Replacements in a minibinder against a Bacillota phosphodiester glycosidase domain

The binder covered a target surface made mostly of loops, where arginines and lysines lay among phenylalanines and a run of glycines. The target was a phosphodiester glycosidase domain-containing protein from Bacillota, and the 63-residue minibinder met it chiefly with its second helix and third strand. All structures and changes in binding were computed, not measured.

Target sequence: MKKILSKPYRWAALYSIILTGAITFTLVDTFVLPKSITNISAKATESKTIGSTPSTSNSKSSTKDSSMKSETQETATITDKSYVDENIKITIETVRKYNSNIYVADIQISNAEYLKTALANNTYGRNITATTSDIAESNKAIFAVNGDFYGFRDGGYVLRNGISYRNIARSGDNEALVIDKEGNLSVVAESEVALDSLSNKGAWQVLSFGPGLVENGNIVVNSSSEVGQAMSSNPRTAIGQISKLHYVVIVSDGRTSDSEGLSLLQLAQEFKERNCTTAYNLDGGGSSTMYFNGEVINNPTSGKSIGERKVSDIVYVGY

Starting binder: MTLEEVLARLTPEQRDELLSYVQDVKNEKGNIKKIILSGDNKEAYVYFRDYNGEKIDVKVDLQ

A model of the two together, with the target as the first chain:
């Protein structure tokens, strides 16, 4: 396979020189580092039954279900672009912009409890992963997107469905997304807010990726050189809030002939134009996946093929 | 192993998958330090530092 050095491989050739040096240095550095790669032990690892019943979503399957909400199935109105029941209203639109396919979910819920998260294999830990669709299906999600990057690092707050798993702030000016018990989104500096303080106020979710995209109705992406990759076009995943219990979730495709992807600034502009007062960036690139009504509805890219990348967690809407 | 040596052990599909992760890291996450293959070439461990210097590792399934 000599084609890896073709014209697009000018960047690959440059990067392979850098990676060779970095790999050599890291091997030496690794032998002198402490060997503790052990994940933070979490009280939820073994005692949880959350999402313990793997069952097929009954939205696209003829599988007889054991749903806790069988009454709501009878009252739901479902199309290929919408889901409506007494507590949950979801509308999906596809927008063509920035030479990319952009998938926009408008979500209204009656209570913050319906905006949930799930961990791959229902387990907190390092490098525990599954596809967004598998995690969504096993949790009977109506709608889902890939989550943050918690499973691949030691730092970053992890609070999921009211349960604290990791109380370690990332260094620097890293920002977390807080979803409070009323369902309000806020973006906080991890260095300035303790997870215990958020948990004592009843925080519902705390995710750690970022950056914030819109804060107090203002785009905040161009405010820092630390987002020096903000102008790079990529597949993207992000969540914002218009008003109480009213959210926008955006996934963009990228890295295909049909979709270039979005910069973080372009992504922030889309939330601003949709009247979001708060918006926050989640894991992107090959992870970017939107699931609705039993199906992946965007074209997630892993390598050159269309397909889902395994992720550590999802954000979802369901019961 | 050098990146060339890593890629030489992989199928075209595995190379595309690994390079997709490399692109994601360089675009949004940080600076790659090393890549290590599992013995059966079914997994790669991508080690990098984020832009604040935090050490991060991703296990990539290469199929």
């Amino acid at each position: 396979m000599k084609k890896i050095l073709s014209k697009p491989y000018r960047w690959a050739a440059l990067y392979s020189i850098i990676l060779t040096g970095a790999i050599t240095f890291t091997l030496v550095d690794t032998f002198v580092l402490p060997k503790s790669i052990t994940n933070i032990s979490a009280k939820a690892t073994e005692s949880k039954t959350i999402g313990s019943t793997p069952s097929t979503s009954n939205s696209k399957s003829s599988t007889k279900d054991s749903s806790m909400k069988s009454e709501t199935q009878e009252t739901a109105t479902i199309t290929d672009k919408s889901y409506v029941d007494e507590n949950i209203k979801i509308t999906i639109e596809t927008v063509r912009k920035y030479n990319s396919n952009i998938y926009v979910a408008d979500i209204q819920i009656s209570n913050a409890e319906y905006l949930k998260t799930a961990l791959a294999n229902n387990t907190y830990g390092r490098n525990i992963t599954a596809t967004t669709s598998d995690i969504a299906e096993s949790n009977k999600a109506i709608f889902a997107v890939n989550g943050d990057f918690y499973g691949f690092r030691d730092g970053g707050y992890v609070l999921r469905n009211g349960i604290s798993y990791r109380n370690i702030a990332r260094s620097g000016d890293n920002e977390a997304l807080v979803i409070d018990k009323e369902g309000n989104l806020s973006v906080v500096a991890e260095s300035e807010v303790a997870l215990d303080s958020l948990s004592n106020k009843g925080a519902w979710q705390v995710l750690s990726f970022g950056p914030g995209l819109v804060e107090n109705g203002n785009i905040v992406v161009n405010s820092s050189s630390e987002v020096g990759q903000a102008m790079s076009s990529n597949p993207r995943t992000a969540i914002g809030q218009i008003s109480k219990l009213h959210y926008v979730v955006i996934v963009s495709d990228g890295r295909t002939s049909d979709s270039e992807g979005l910069s973080l600034l372009q992504l922030a502009q889309e939330f601003k134009e949709r009247n979001c007062t708060t918006a926050y960036n989640l894991d992107g690139g090959g992870s970017s996946t939107m699931y609705f009504n039993g199906e992946v509805i965007n074209n997630p890219t892993s390598g050159k093929s269309i397909g889902e990348r395994k992720v550590s967690d999802i954000v979802y809407v369901g019961y | 192993m050098t990146l060339e040596e890593v890629l030489a052990r992989l199928t075209p599909e595995q190379r595309d998958e690994l390079l997709s992760y490399v692109q994601d890291v360089k675009n949004e996450k940080g600076n790659i330090k090393k890549i290590i293959l599992s013995g059966d070439n079914k997994e790669a461990y991508v080690y990098f530092r984020d832009y604040n210097g935090e050490k991060i590792d991703v296990k990539v399934d290469l199929q």

At the start, binder D24 on the helix formed salt bridges with target R255 and R309, while binder D57 on the strand paired with target R126. Each design was compared with the template, meaning the best design up to that point. Residues below belong to the binder unless marked as the target's.

1. Q23E in helix 2 and Y45L in strand 2 gave higher predicted affinity, and this design became the template. Q23 had rested against target R255, whereas E23 only grazed it, and position 45 made no lasting contact in either form. The binder shifted, losing the Y21 hydrogen bond to target R309 and the F48 contact with target F149. These contacts did not explain the gain.

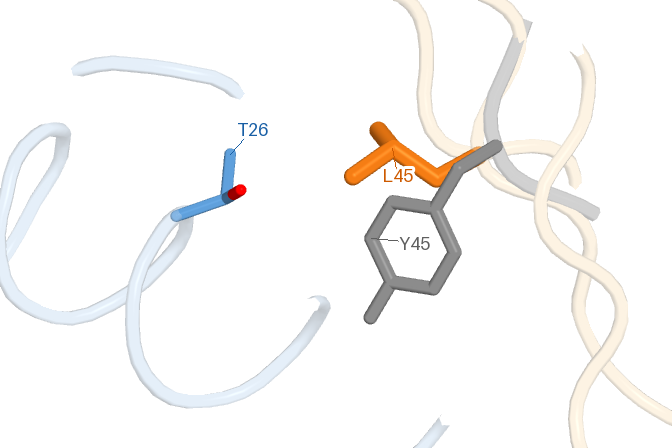
Y45L is shown near target T26, with the old side chain gray, the new one orange and the target blue. Each close-up shows one of several predicted models, with close polar atoms joined by dashes; the text counts only contacts that most of the models share.

2. E28N at the end of helix 2 and K29G in the following loop were expected to help, and both were carried forward. Position 28 still brushed target F209, while glycine gave up the lysine's packing against target F149 and F209. In the shifted pose, E23 gained a salt bridge with target R255. Removing a lysine near a basic surface may have been useful, but neither replacement was tested alone.

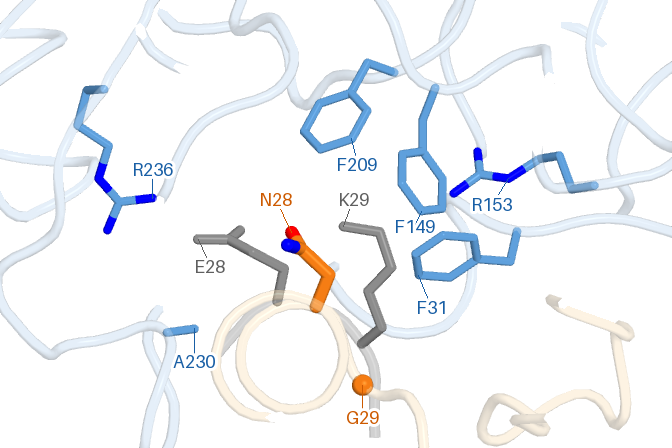
E28N and K29G are shown with target F149, F209 and R236.

3. With N27Y in helix 2 and K55F in strand 3, predicted affinity was far lower. N27 had hydrogen-bonded to target N234; the bulkier tyrosine only skimmed that residue and its neighbours. Position 55 stayed in loose contact around target R153. The lost bond was a plausible cause, though a cost from K55F could not be excluded.

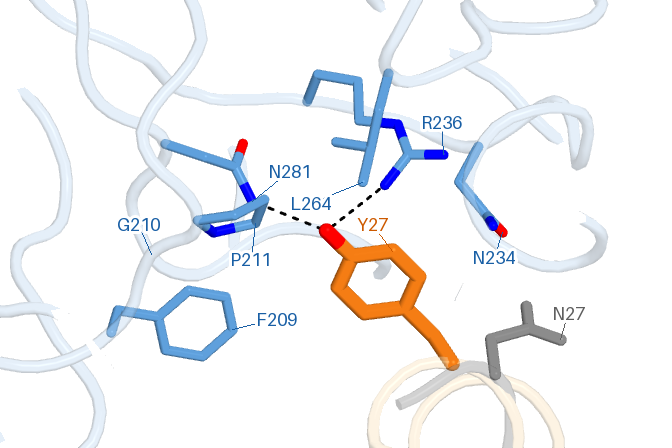
N27Y is shown with target F209, N234 and R236.

4. K55E and K59M, both in strand 3, were expected to hurt greatly. M59 preserved the backbone hydrogen bond and packing with target N127, while position 55 kept only a faint contact with target R153. The binder moved and even gained packing against target F149 and F152, so the contacts left this large drop unexplained.

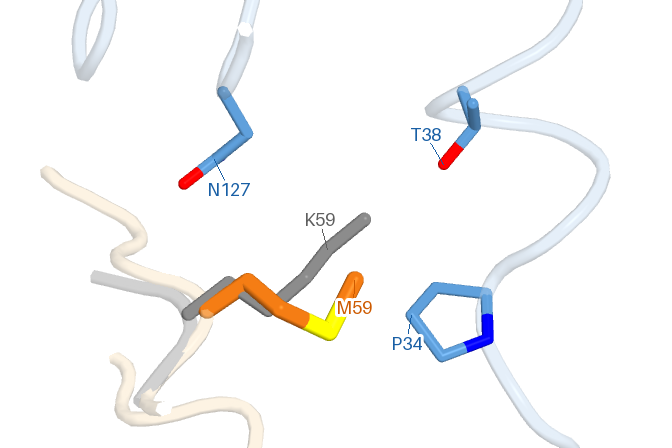
K59M is shown with target P34, T38 and N127.

5. The helix 2 replacements D16Q and D24L left predicted affinity far lower. D16 had lain against target G303 and K304. D24 had bridged target R255 and R309 and hydrogen-bonded to the backbone of target G286. The new design could not be placed reliably, so its contacts were unknown. Leucine can make none of those polar bonds, which made D24L the likelier cause.

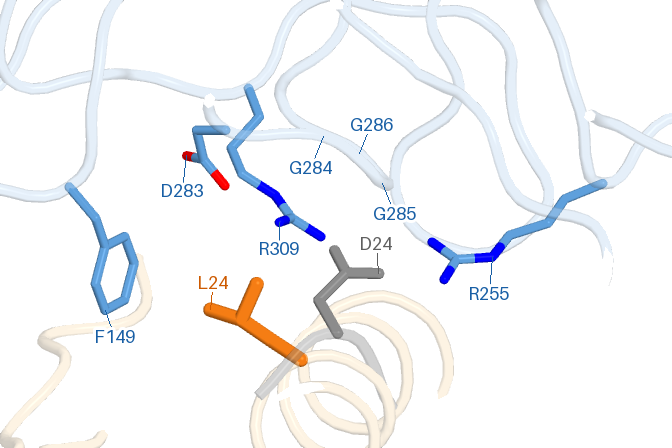
D24L is laid onto the template's pose beside target R255, G286 and R309.

6. S20E in helix 2, paired with K59H in strand 3, was expected to hurt severely. S20 had hydrogen-bonded to target R309 and the backbone of target G303. Glutamate lost the first bond but reached target R255, T301 and S302, while H59 retained the contacts with target N127. The richer contacts did not account for the result. The longer side chain may have displaced the helix, or K59 may have mattered in an unseen way.

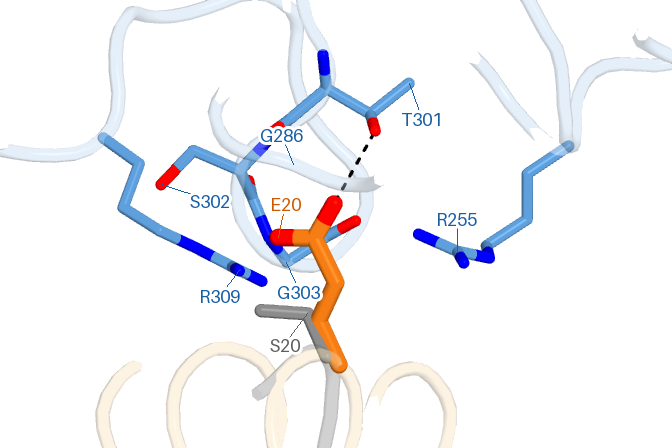
S20E is shown with target R255, T301, S302, G303 and R309.

7. D16E and Y21R in helix 2 left predicted affinity about the same, and the template was kept. E16 touched target G303 and K304 more lightly than D16 had. R21 lay against target R309 as the tyrosine had, now bringing like charges together, and E23 lost its salt bridge. These changes appeared to be tolerated.

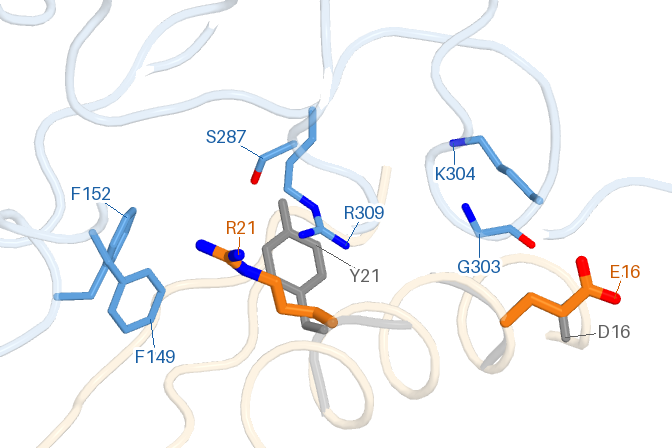
D16E and Y21R are shown with target G303, K304 and R309.

8. Predicted affinity was lower after I56T and V58I in strand 3. Previously I56 had packed against target F149 and V58 against target F152; now each position met both rings. Polar threonine may have suited this aromatic patch less well, or the larger isoleucine may have nudged the strand out of place.

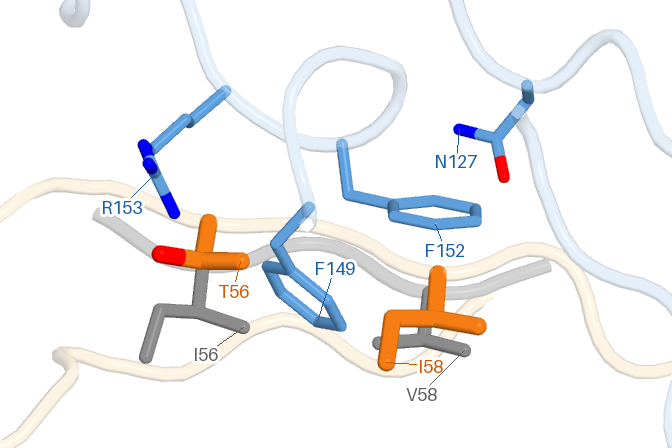
I56T and V58I are shown with target F149, F152 and R153.

9. E13Q, Y21M and N28E in helix 2, with Y51R in a loop, were expected to help, and the design became the template. Position 13 remained out of contact, and M21 took over the tyrosine's packing against target R309. The restored E28 settled against target F209, which N28 had only brushed, and R51 reached target V227 where Y51 had lacked a stable partner. The added packing may have contributed, but no replacement could be credited individually.

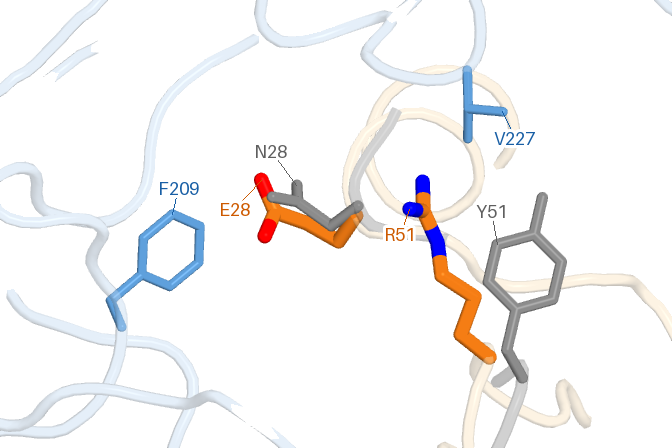
N28E and Y51R are shown with target F209 and V227.

10. L19Q in helix 2, with N31L, D50N and E54D in strands 1, 2 and 3, gave lower predicted affinity. Positions 19 and 31 had no regular target partner before or after. D50 and E54 had each formed a salt bridge with target R153, and both bridges disappeared. D54 still held target S171 but no longer reached target R170. Neutralizing one acid and shortening the other probably explained the decline.

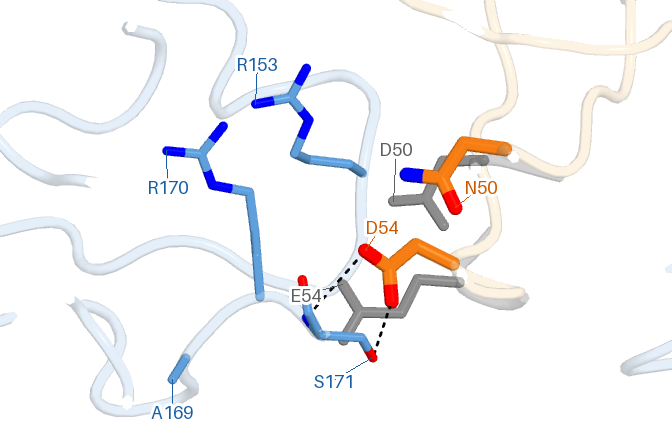
D50N and E54D are shown with target R153, R170 and S171.

11. N31L and K34M in strand 1, R51W in the loop and D61N in strand 3 were together expected to hurt. The strand 1 positions stayed off the interface. Tryptophan lost the arginine's packing against target V227, and neutral N61 reduced a salt bridge with target K310 to a glancing contact. Either loss could have been responsible.

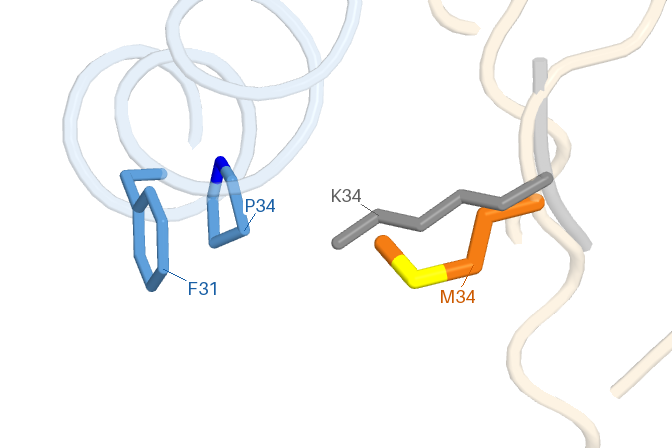
K34M is shown with target F31 and P34.

12. With Q13K in helix 2 and E54P in strand 3, predicted affinity was lower. K13 came just within reach of target S305. Proline packed against target R153 and R170 but lost the glutamate's salt bridge and its hydrogen bonds to target S171. Nearby, D50 and N52 also lost their bonds. New backbone hydrogen bonding from K55 to target D154 apparently failed to compensate.

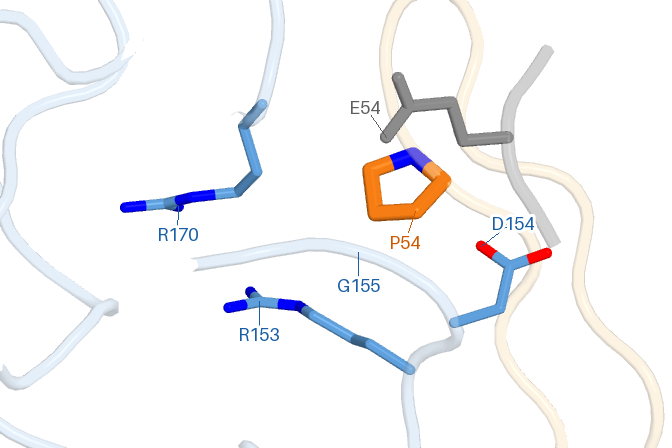
E54P is shown with target R153, D154, G155 and R170.

13. E23R in helix 2 and R49K in strand 2 were expected to make little difference, and neither was kept. Arginine turned the salt bridge with target R255 into a meeting of like charges, but it packed against target F31 and hydrogen-bonded to the backbone of target T30, perhaps offsetting any cost. Position 49 remained without a partner.

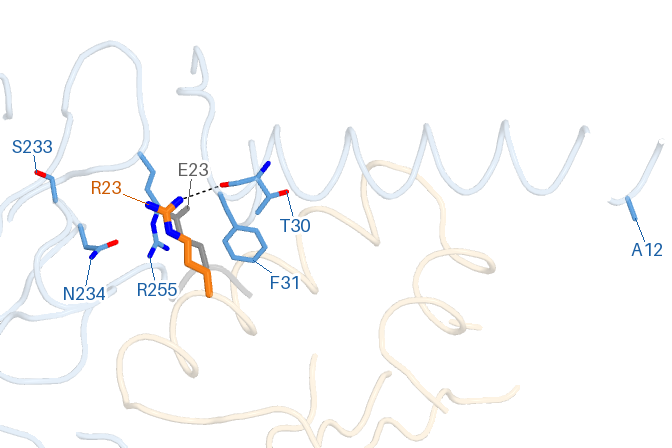
E23R is shown with target T30, F31 and R255.

14. E23D in helix 2 and Q63E at the C terminus left predicted affinity essentially unchanged, so the template stood. The shorter D23 lost contact with target R255, and neither residue at 63 engaged the target. Together with designs 7 and 13, this suggested that the E23 salt bridge was dispensable.

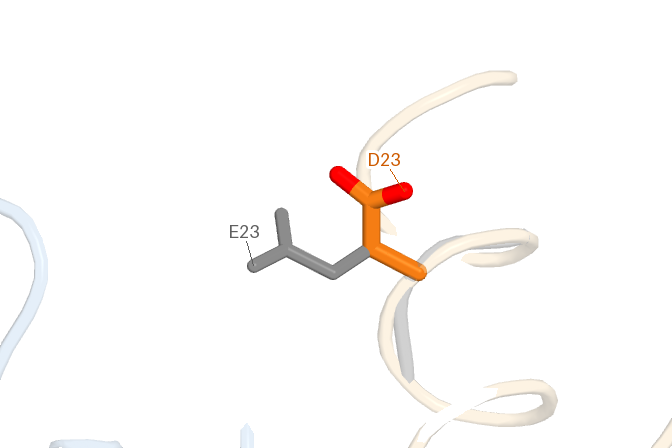
E23D is shown with no target residue close enough to be drawn.

The best design overall was design 9, whose predicted affinity was far higher than that of the start and whose interface was modelled with confidence. It carried E13Q, Y21M, Q23E, K29G, Y45L and Y51R, with position 28 back at its original glutamate.

Final binder: MTLEEVLARLTPQQRDELLSMVEDVKNEGGNIKKIILSGDNKEALVYFRDRNGEKIDVKVDLQ

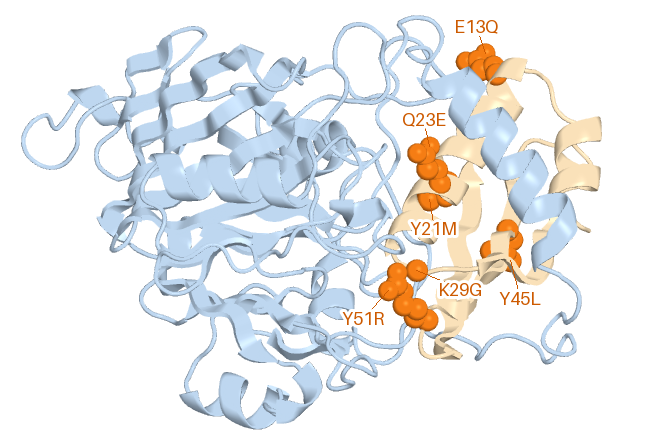
The final complex is shown with the target pale blue, the binder pale orange and side chains that differ from the start as orange spheres.

The predictions favored a binder that set acids against this target's basic residues, although replacements always came in groups and individual roles remained inferences. On the helix, the favored arrangement had D24 between target R255 and R309, a small hydrogen-bonding residue at 20 and a compact polar one at 27, with glycine at 29. On the strands, it had D50 and the long acid E54 at target R153, D61 at target K310, and hydrophobic I56 and V58 on target F149 and F152. R51 added packing against target V227. D57 held target R126, N127 and F152 in both the starting and final designs, but was never varied.

Positions 21 and 23 accepted varied side chains. The predictions disfavored designs that removed the acids at 24, 50, 54 or 61, shortened E54, enlarged 20 or 27, or combined a polar 56 with a larger 58. They also favored keeping K55 and K59, for reasons the contacts did not reveal.